The target is a Metanogen output domain-containing protein from Candidatus Lokiarchaeota archaeon, possibly a single domain of it. Its site combines helices and loops, with both hydrophobic and charged side chains. The binder is a 125-residue nanobody, numbered sequentially rather than by an antibody scheme.

Target sequence: MEEKYKGWFEGFSNVVSEQLGTTIRDEILEKCENCQKVSNDSEMAVCVKEVMDRFDRTVKDEDKRHIVMETLGNYCVQNILKTAGEVKEISEGVEDIVKNLNEKFDTEFVKLEGNIIHSTLNRCLCHWGVKETKVPISITYCHCSLGWMKTLFKTLLDKPVEVDLIQSVITGSDSCKFVIHLD

Starting nanobody: QVQLVESGGGLVQTGGSLRLSCAASGRTSNIFQVGWFRQAPGKEREFVSSINKDGDSTFYANSVKGRFTISRDNAKNTVYLQMNSLKAEDTAVYYCAALLSPLLDYSKAEDYKYWGQGTQVTVSS

Predicted starting complex, target first:
Amino acid sequence: MEEKYKGWFEGFSNVVSEQLGTTIRDEILEKCENCQKVSNDSEMAVCVKEVMDRFDRTVKDEDKRHIVMETLGNYCVQNILKTAGEVKEISEGVEDIVKNLNEKFDTEFVKLEGNIIHSTLNRCLCHWGVKETKVPISITYCHCSLGWMKTLFKTLLDKPVEVDLIQSVITGSDSCKFVIHLD
Amino acid sequence: QVQLVESGGGLVQTGGSLRLSCAASGRTSNIFQVGWFRQAPGKEREFVSSINKDGDSTFYANSVKGRFTISRDNAKNTVYLQMNSLKAEDTAVYYCAALLSPLLDYSKAEDYKYWGQGTQVTVSS
Repeated sequence: MEEKYKGWFEGFSNVVSEQLGTTIRDEILEKCENCQKVSNDSEMAVCVKEVMDRFDRTVKDEDKRHIVMETLGNYCVQNILKTAGEVKEISEGVEDIVKNLNEKFDTEFVKLEGNIIHSTLNRCLCHWGVKETKVPISITYCHCSLGWMKTLFKTLLDKPVEVDLIQSVITGSDSCKFVIHLD
Repeated sequence: QVQLVESGGGLVQTGGSLRLSCAASGRTSNIFQVGWFRQAPGKEREFVSSINKDGDSTFYANSVKGRFTISRDNAKNTVYLQMNSLKAEDTAVYYCAALLSPLLDYSKAEDYKYWGQGTQVTVSS
């Protein structure tokens, strides 16, 4: 398995074990036939699809699956939280945060409209390889991006935020769309 | 603008060591990650290693894991690649590059915006 992909498996294994127990972790990961030979993004996408399908079958409680994936997103976002703090420090209010965040990330990542921040991305946010999928992957996976967004905006705004996942590329849509609620 | 300058390349025997440096200047506060890539003649650039702005998240290609160590000194805006146990297949031009957004893939050369000129590493038997 290429080093790039080990971090995801270690993270997922640890979170599932901690929140749901080692028996469930083993049912999902140890029985994954496509997870033994992951050397590129296409193979990772096939593996993640099987893992998510097993996760959905093994853990019927949707909220538990979503919390696991959001916890992974919180791990992924940690490497940018110092940068988020810098954006917050130089910003005066939400409009300025959105402007400075887009400038700092060198892309039009988010757009403010009233009390809602919209994020529309023409490609999958995740760099673990799932964007190379040939078939739809369960929406359960994309809750990782919800955790990522929630933690990012909690840092930027100094309060918890609600985030909705509207659609995603890996589930078959033409874009990933998120809505961040400011109230 | 960000400028990147590699140094520390050279000729070394198999099993030897080299330390590459990547000095960053200009708008360095915009850098999210610094990556090292290498390109052998007739081949595409391949990912070697990367380190984030804070230095607490590092990644390695399988071919170099355990032999190479990436690190950074933020006071000097410099990223280092310590290369130990060098092999003939490590012979390449080594480039450092800057990734400006967490929305981009650290392992994909096409996602990096700024590139150094490269430094040659030659491993002879």

Initially, the nanobody's CDR3 lies against target I80, F105, F109 and H127, CDR2 meets K82 and E86, and the framework touches the target's N-terminus. All structures and outcomes here come from models, and none has been checked by experiment.

## Mutant 1: P102M

What happens when methionine replaces the CDR3 proline at 102?

Prediction: The mutant is far inferior by the score. P102 packs against target I80 and F105, whereas the methionine version cannot be placed on the target with confidence. Proline's ring may both fit this hydrophobic patch and hold the loop in shape, which a flexible chain cannot do.

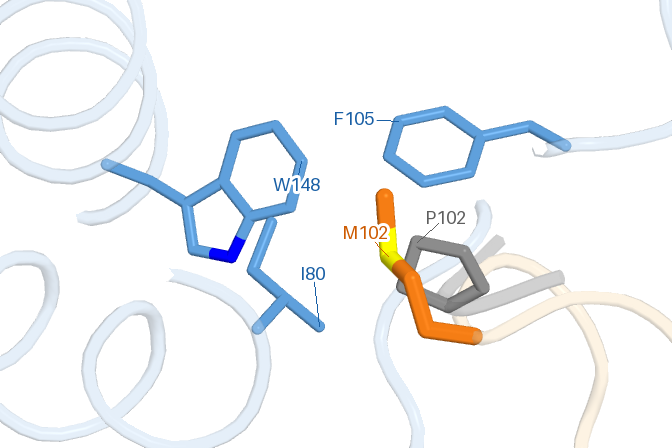
P102M beside target I80, F105 and W148, with the old side chain gray, the new one orange and target residues blue. These views use one predicted model apiece and draw its polar contacts as dashes; the text counts only contacts that most of the models share.

## Mutant 2: S57F

How does the starting design respond to S57F in CDR2?

Prediction: The modelled interface improves. Serine only grazes target N79, while phenylalanine rests against both Q78 and N79. Polar side chains can offer surface to an aromatic ring, and the added packing probably outweighs a new approach of binder K108 to the like-charged target K4. S57F is carried forward.

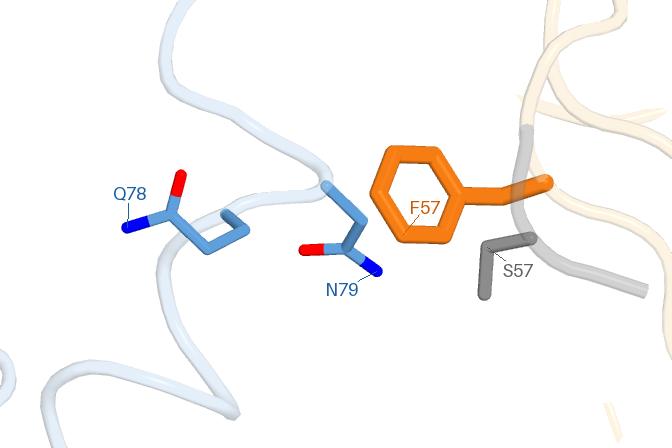
S57F with target Q78 and N79.

## Mutant 3: D105H and S107Y

What follows from changing these CDR3 residues together?

Prediction: The pair underperforms the best design so far in silico. Binder D105 forms salt bridges with target K4 and K131, though it sits near the like-charged D41. Histidine gives these up, stays against H127, and hydrogen-bonds to R123 and the C126 backbone. Binder Y107 loses serine's hydrogen bond to K4 but packs on K4 and D41, hydrogen-bonding to D41 and the H127 backbone. The lost charge pairing may outweigh these gains, although neither substitution is tested alone.

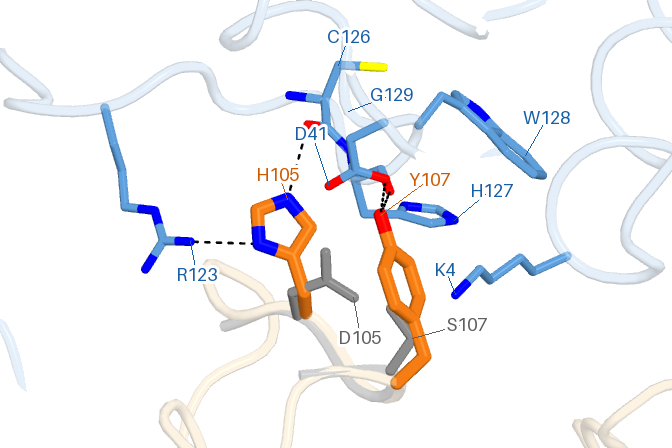
D105H and S107Y among target K4, D41, R123, C126 and H127.

## Mutant 4: P102F

How does an aromatic ring fare at binder position 102?

Prediction: Computed affinity falls. Phenylalanine retains target I80 and F105, reaches F109, L125 and W148, and makes a backbone hydrogen bond to H127. However, binder L103 moves off F105 and F109 toward T107 and L121, so the ring apparently gains ground at its neighbor's expense. Together with P102M, this suggests that proline's shape matters more than extra hydrophobic surface.

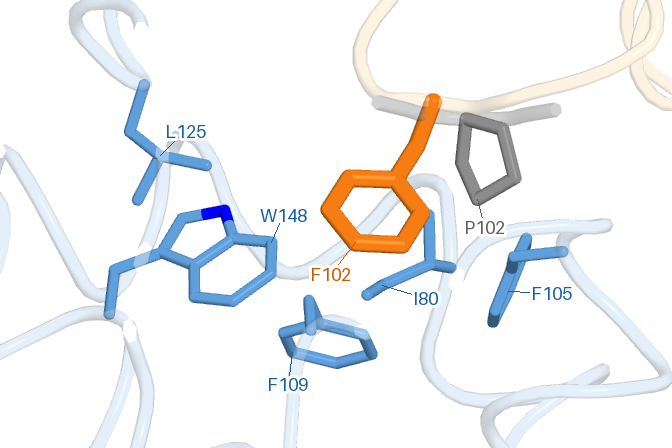
P102F with target I80, F105, F109, L125 and W148.

## Mutant 5: S101K

What does lysine do in place of serine 101 in CDR3?

Prediction: S101K is predicted to destabilize the complex severely. Serine packs against target F105 and hydrogen-bonds to its backbone; with lysine, the model finds no reliable binding arrangement. A long, charged side chain probably cannot fit where the loop approaches the target so closely.

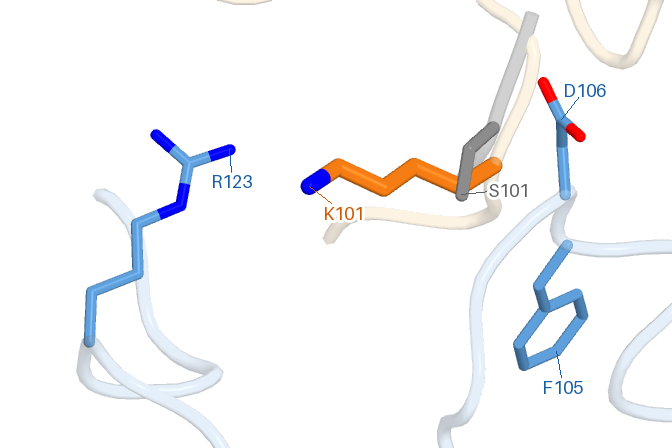
S101K near target F105, D106 and R123.

## Mutant 6: S29D

What is the effect of an acid at position 29 in CDR1?

Prediction: The score is essentially unchanged. Serine makes only slight contact with target K104. Aspartate forms a backbone hydrogen bond to that lysine but no salt bridge, so its charge appears to go unused. S29 stays.

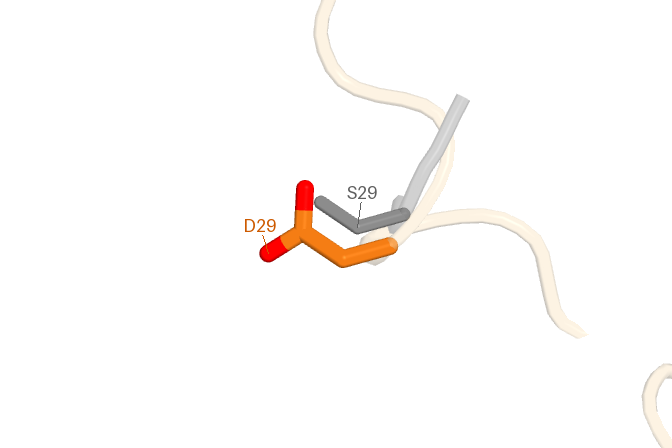
S29D, with no target residue near enough to draw.

## Mutant 7: I31T

How does the more polar threonine compare with isoleucine at CDR1 position 31?

Prediction: The two perform about equally in silico. Neither keeps steady contact with the target, which probably explains why polarity matters little here. I31 stays.

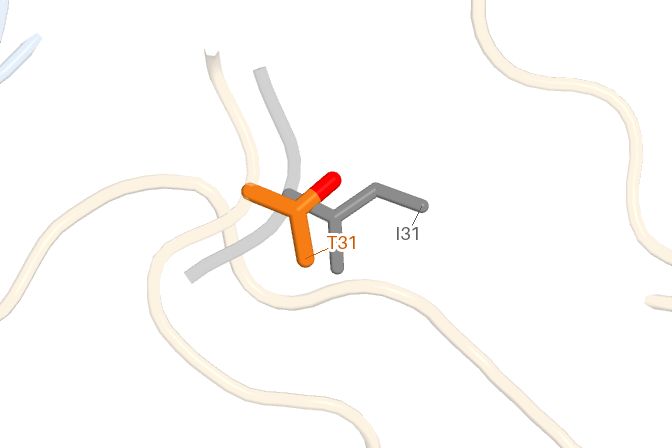
I31T, with no target residue in drawing range.

## Mutant 8: L100H

What happens when histidine replaces leucine 100 in CDR3?

Prediction: This mutant is superior by the score. Leucine merely brushes target K104, whereas histidine packs against target D106 and hydrogen-bonds to it. An acidic loop residue plausibly suits a ring that can donate a hydrogen bond, which leucine's side chain cannot. L100H joins S57F in the best design so far.

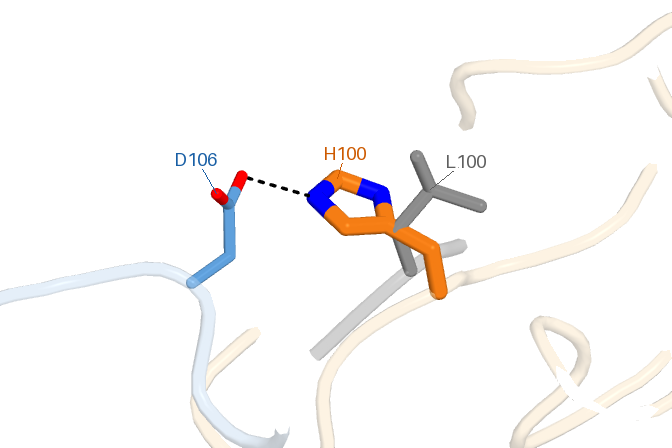
L100H with target D106.

## Mutant 9: D54S

What comes of removing the charge at position 54 in CDR2?

Prediction: Modelled affinity holds roughly steady. In this design, binder D54 packs on target K82 and lies near the like-charged E86. Serine preserves the packing and removes that repulsion, but an acid between opposite charges may have little net effect to begin with. D54 is retained.

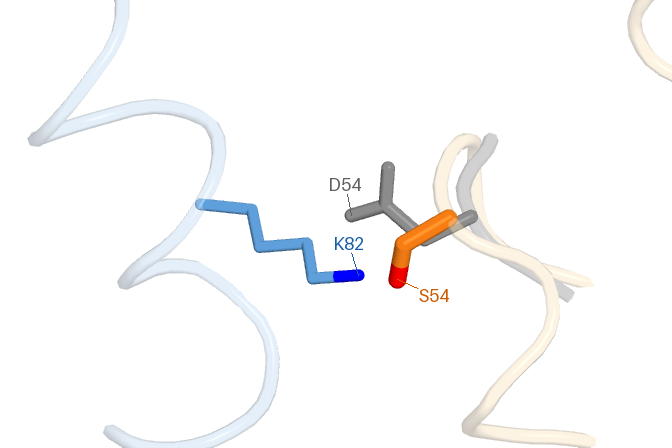
D54S beside target K82.

## Mutant 10: Q33Y and L104G

How does tyrosine in CDR1 combine with glycine in CDR3?

Prediction: The modelled interface is about as good as before. Binder Q33 has no steady contact, while tyrosine hydrogen-bonds to target N79. Binder L104 makes a backbone hydrogen bond to target H127, which glycine only grazes. Elsewhere, binder D56 gains a salt bridge with K82, S29 loses its backbone hydrogen bond to target K104, and K53 is no longer close to that lysine. Gains and losses may cancel, and the pair is not kept.

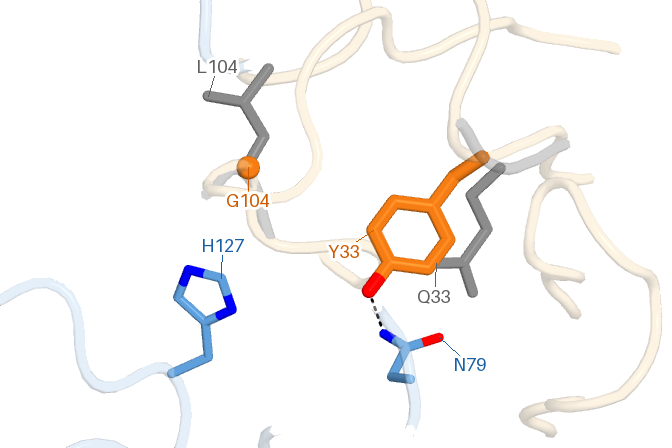
Q33Y and L104G with target N79 and H127.

## Mutant 11: S29E

What does the longer acid, glutamate, do at binder position 29?

Prediction: There is no appreciable change in silico. Here serine and glutamate both make a backbone hydrogen bond to target K104. As with aspartate, no salt bridge forms, suggesting that the side chain contributes little.

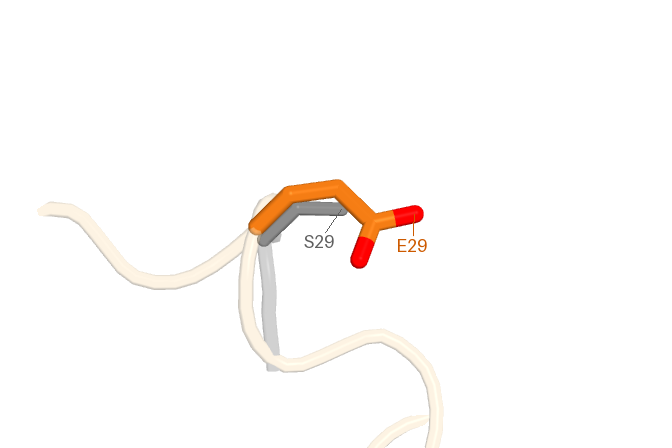
S29E, with no target residue close enough to show.

## Mutant 12: Q33Y and K53S

What results when Q33Y is paired with K53S in CDR2?

Prediction: The modelled interface deteriorates. Y33 again hydrogen-bonds to target N79, but binder F32 stops packing there. Binder K53 forms a salt bridge with target E86 despite lying near K104, whereas serine makes only a glancing contact with T83. The missing salt bridge is a plausible cause, though this pair alone cannot establish that.

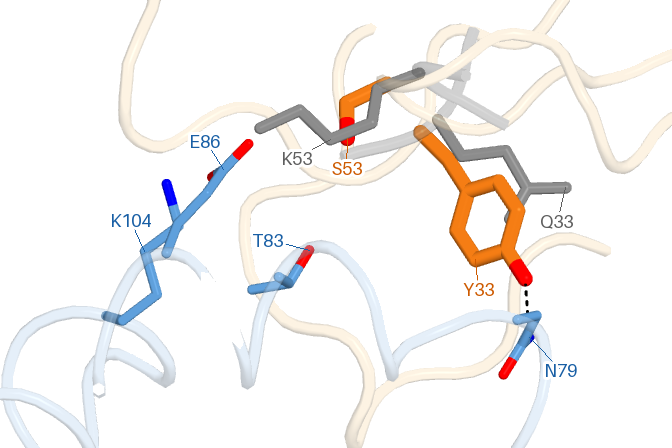
K53S and Q33Y with target N79, T83, E86 and K104.

## Mutant 13: Q33Y

What does Q33Y do by itself?

Prediction: It is about level with the best design so far by the score. Tyrosine supplies a hydrogen bond to target N79 that glutamine lacks, perhaps merely replacing one to water, and it is not kept. This result points to K53S as the source of the previous mutant's decline.

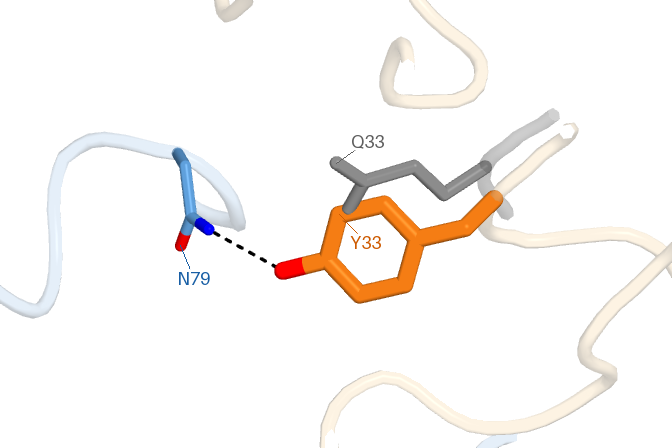
Q33Y beside target N79.

## Mutant 14: N52T

How does the design respond to threonine at CDR2 position 52?

Prediction: Expected affinity stays about the same. Asparagine's faint contact with target N79 disappears, and threonine finds no steady partner. Binder D56 gains a salt bridge with target K82, apparently too little to shift the outcome. N52T is set aside.

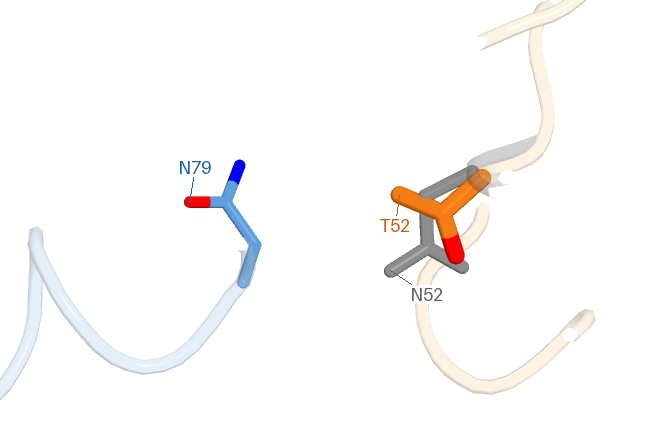
N52T near target N79.

## Mutant 15: S101I

What happens with a branched hydrophobic residue at binder position 101?

Prediction: Modelled affinity falls sharply. Isoleucine packs on target F105 and D106 but cannot reproduce serine's hydrogen bond to the F105 backbone. Binder Y106 gains contact with H127, while backbone hydrogen bonds from binder L103 to H127 and N62 to E2 are lost. Taken with S101K, this suggests a need for a small hydrogen-bonding side chain.

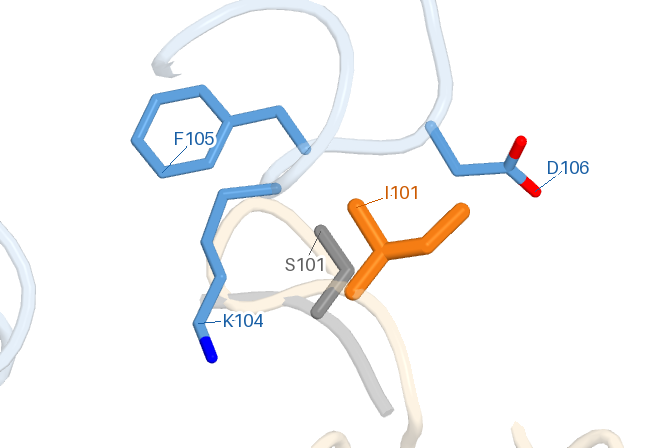
S101I with target K104, F105 and D106.

## Mutant 16: N52D and L104G

What is the effect of combining N52D in CDR2 with L104G in CDR3?

Prediction: The combination outperforms the best design so far in silico. Aspartate loses asparagine's light touch on target N79, and glycine again gives up the backbone hydrogen bond to H127, so direct contacts do not explain the gain. Elsewhere, binder P102 now packs on target K104, D56 forms a salt bridge with K82, and K53 no longer sits near the like-charged K104. The loops may settle more favorably, but neither substitution can take the credit alone: L104G brought no gain alongside Q33Y, and N52D is never tested separately. Both are carried forward.

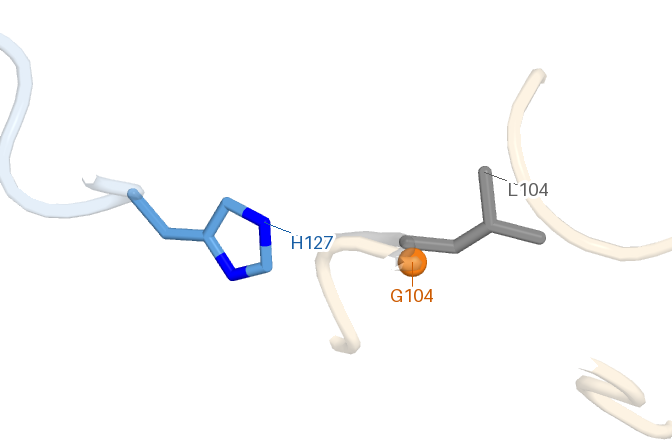
The L104G substitution beside target H127.

## Mutant 17: F32I and Y106L

What happens when aliphatic residues replace these aromatics in CDR1 and CDR3?

Prediction: The mutant underperforms by a wide margin in silico. Binder F32 packs on target N79 and I80, and binder Y106 skims K4; neither replacement keeps a steady contact. Binder F57 also loses Q78, S101 stops packing on F105, and the salt bridge with K82 passes from D56 to D54. Losing the F32 ring is a plausible cause, but Y106 may also support the loop, and their effects cannot be separated.

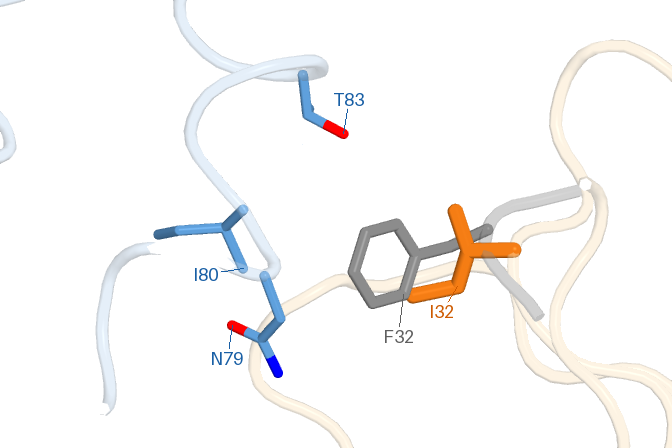
The F32I substitution with target N79, I80 and T83.

## Mutant 18: G104A

What does adding a methyl group at binder position 104 do?

Prediction: G104A is predicted to destabilize the complex. Alanine, like glycine, only brushes target H127, but binder S101 loses its packing on target F105, and P102 its packing on target K104. Size alone is an unlikely explanation, since leucine was tolerated earlier. In this design, glycine may allow a backbone shape that seats the neighboring residues. G104 stays.

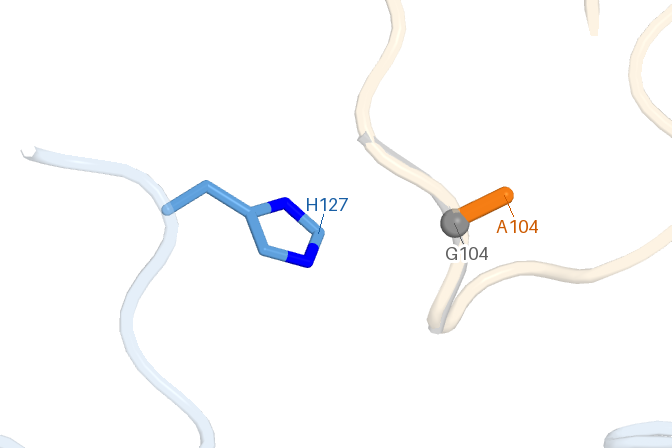
G104A next to target H127.

## What this target wants from a binder

The best design overall is mutant 16, carrying N52D, S57F, L100H and L104G. It is far superior to the starting nanobody by the score, and its interface is modelled with confidence.

Final nanobody: QVQLVESGGGLVQTGGSLRLSCAASGRTSNIFQVGWFRQAPGKEREFVSSIDKDGDFTFYANSVKGRFTISRDNAKNTVYLQMNSLKAEDTAVYYCAALHSPLGDYSKAEDYKYWGQGTQVTVSS

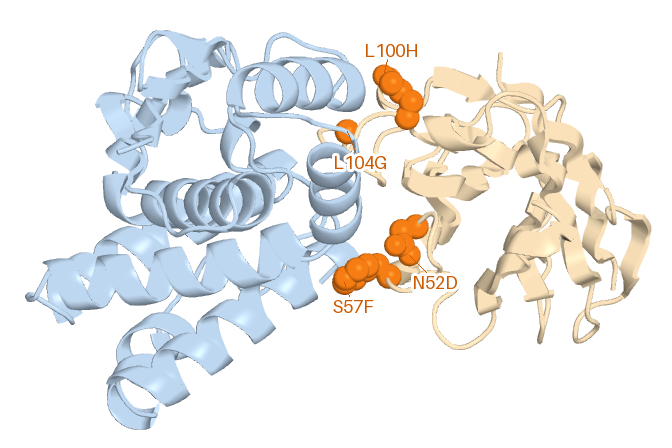
The final complex, with the target pale blue, the binder pale orange and the side chains that differ from the start as orange spheres.

The predictions favor a closely fitted CDR3: a hydrogen-bonding histidine at 100 for target D106, a small serine at 101 for the F105 backbone, and proline at 102 against I80 and F105. Beside them, the hydrophobic binder L103 covers target F105, F109 and W148. Glycine at binder 104 is favored in the design that also carries D52.

Around this core, the models favor aromatic packing on the target's Q78 to I80 stretch, from binder F57 and probably F32. They also favor complementary charges, most clearly binder K53 with target E86 and probably binder D105 with target K4. Binder D56, K65 and K108 pair with target K82, E3 and D41, though these positions were never varied.

The predictions argue against enlarging binder residue 101, replacing P102, removing the K53 charge, or stripping the aromatics at 32 and 106 together. The substitutions tried at 29, 31, 33 and 54 make little difference alone, and additional contacts can come with lower predicted affinity when they displace existing ones.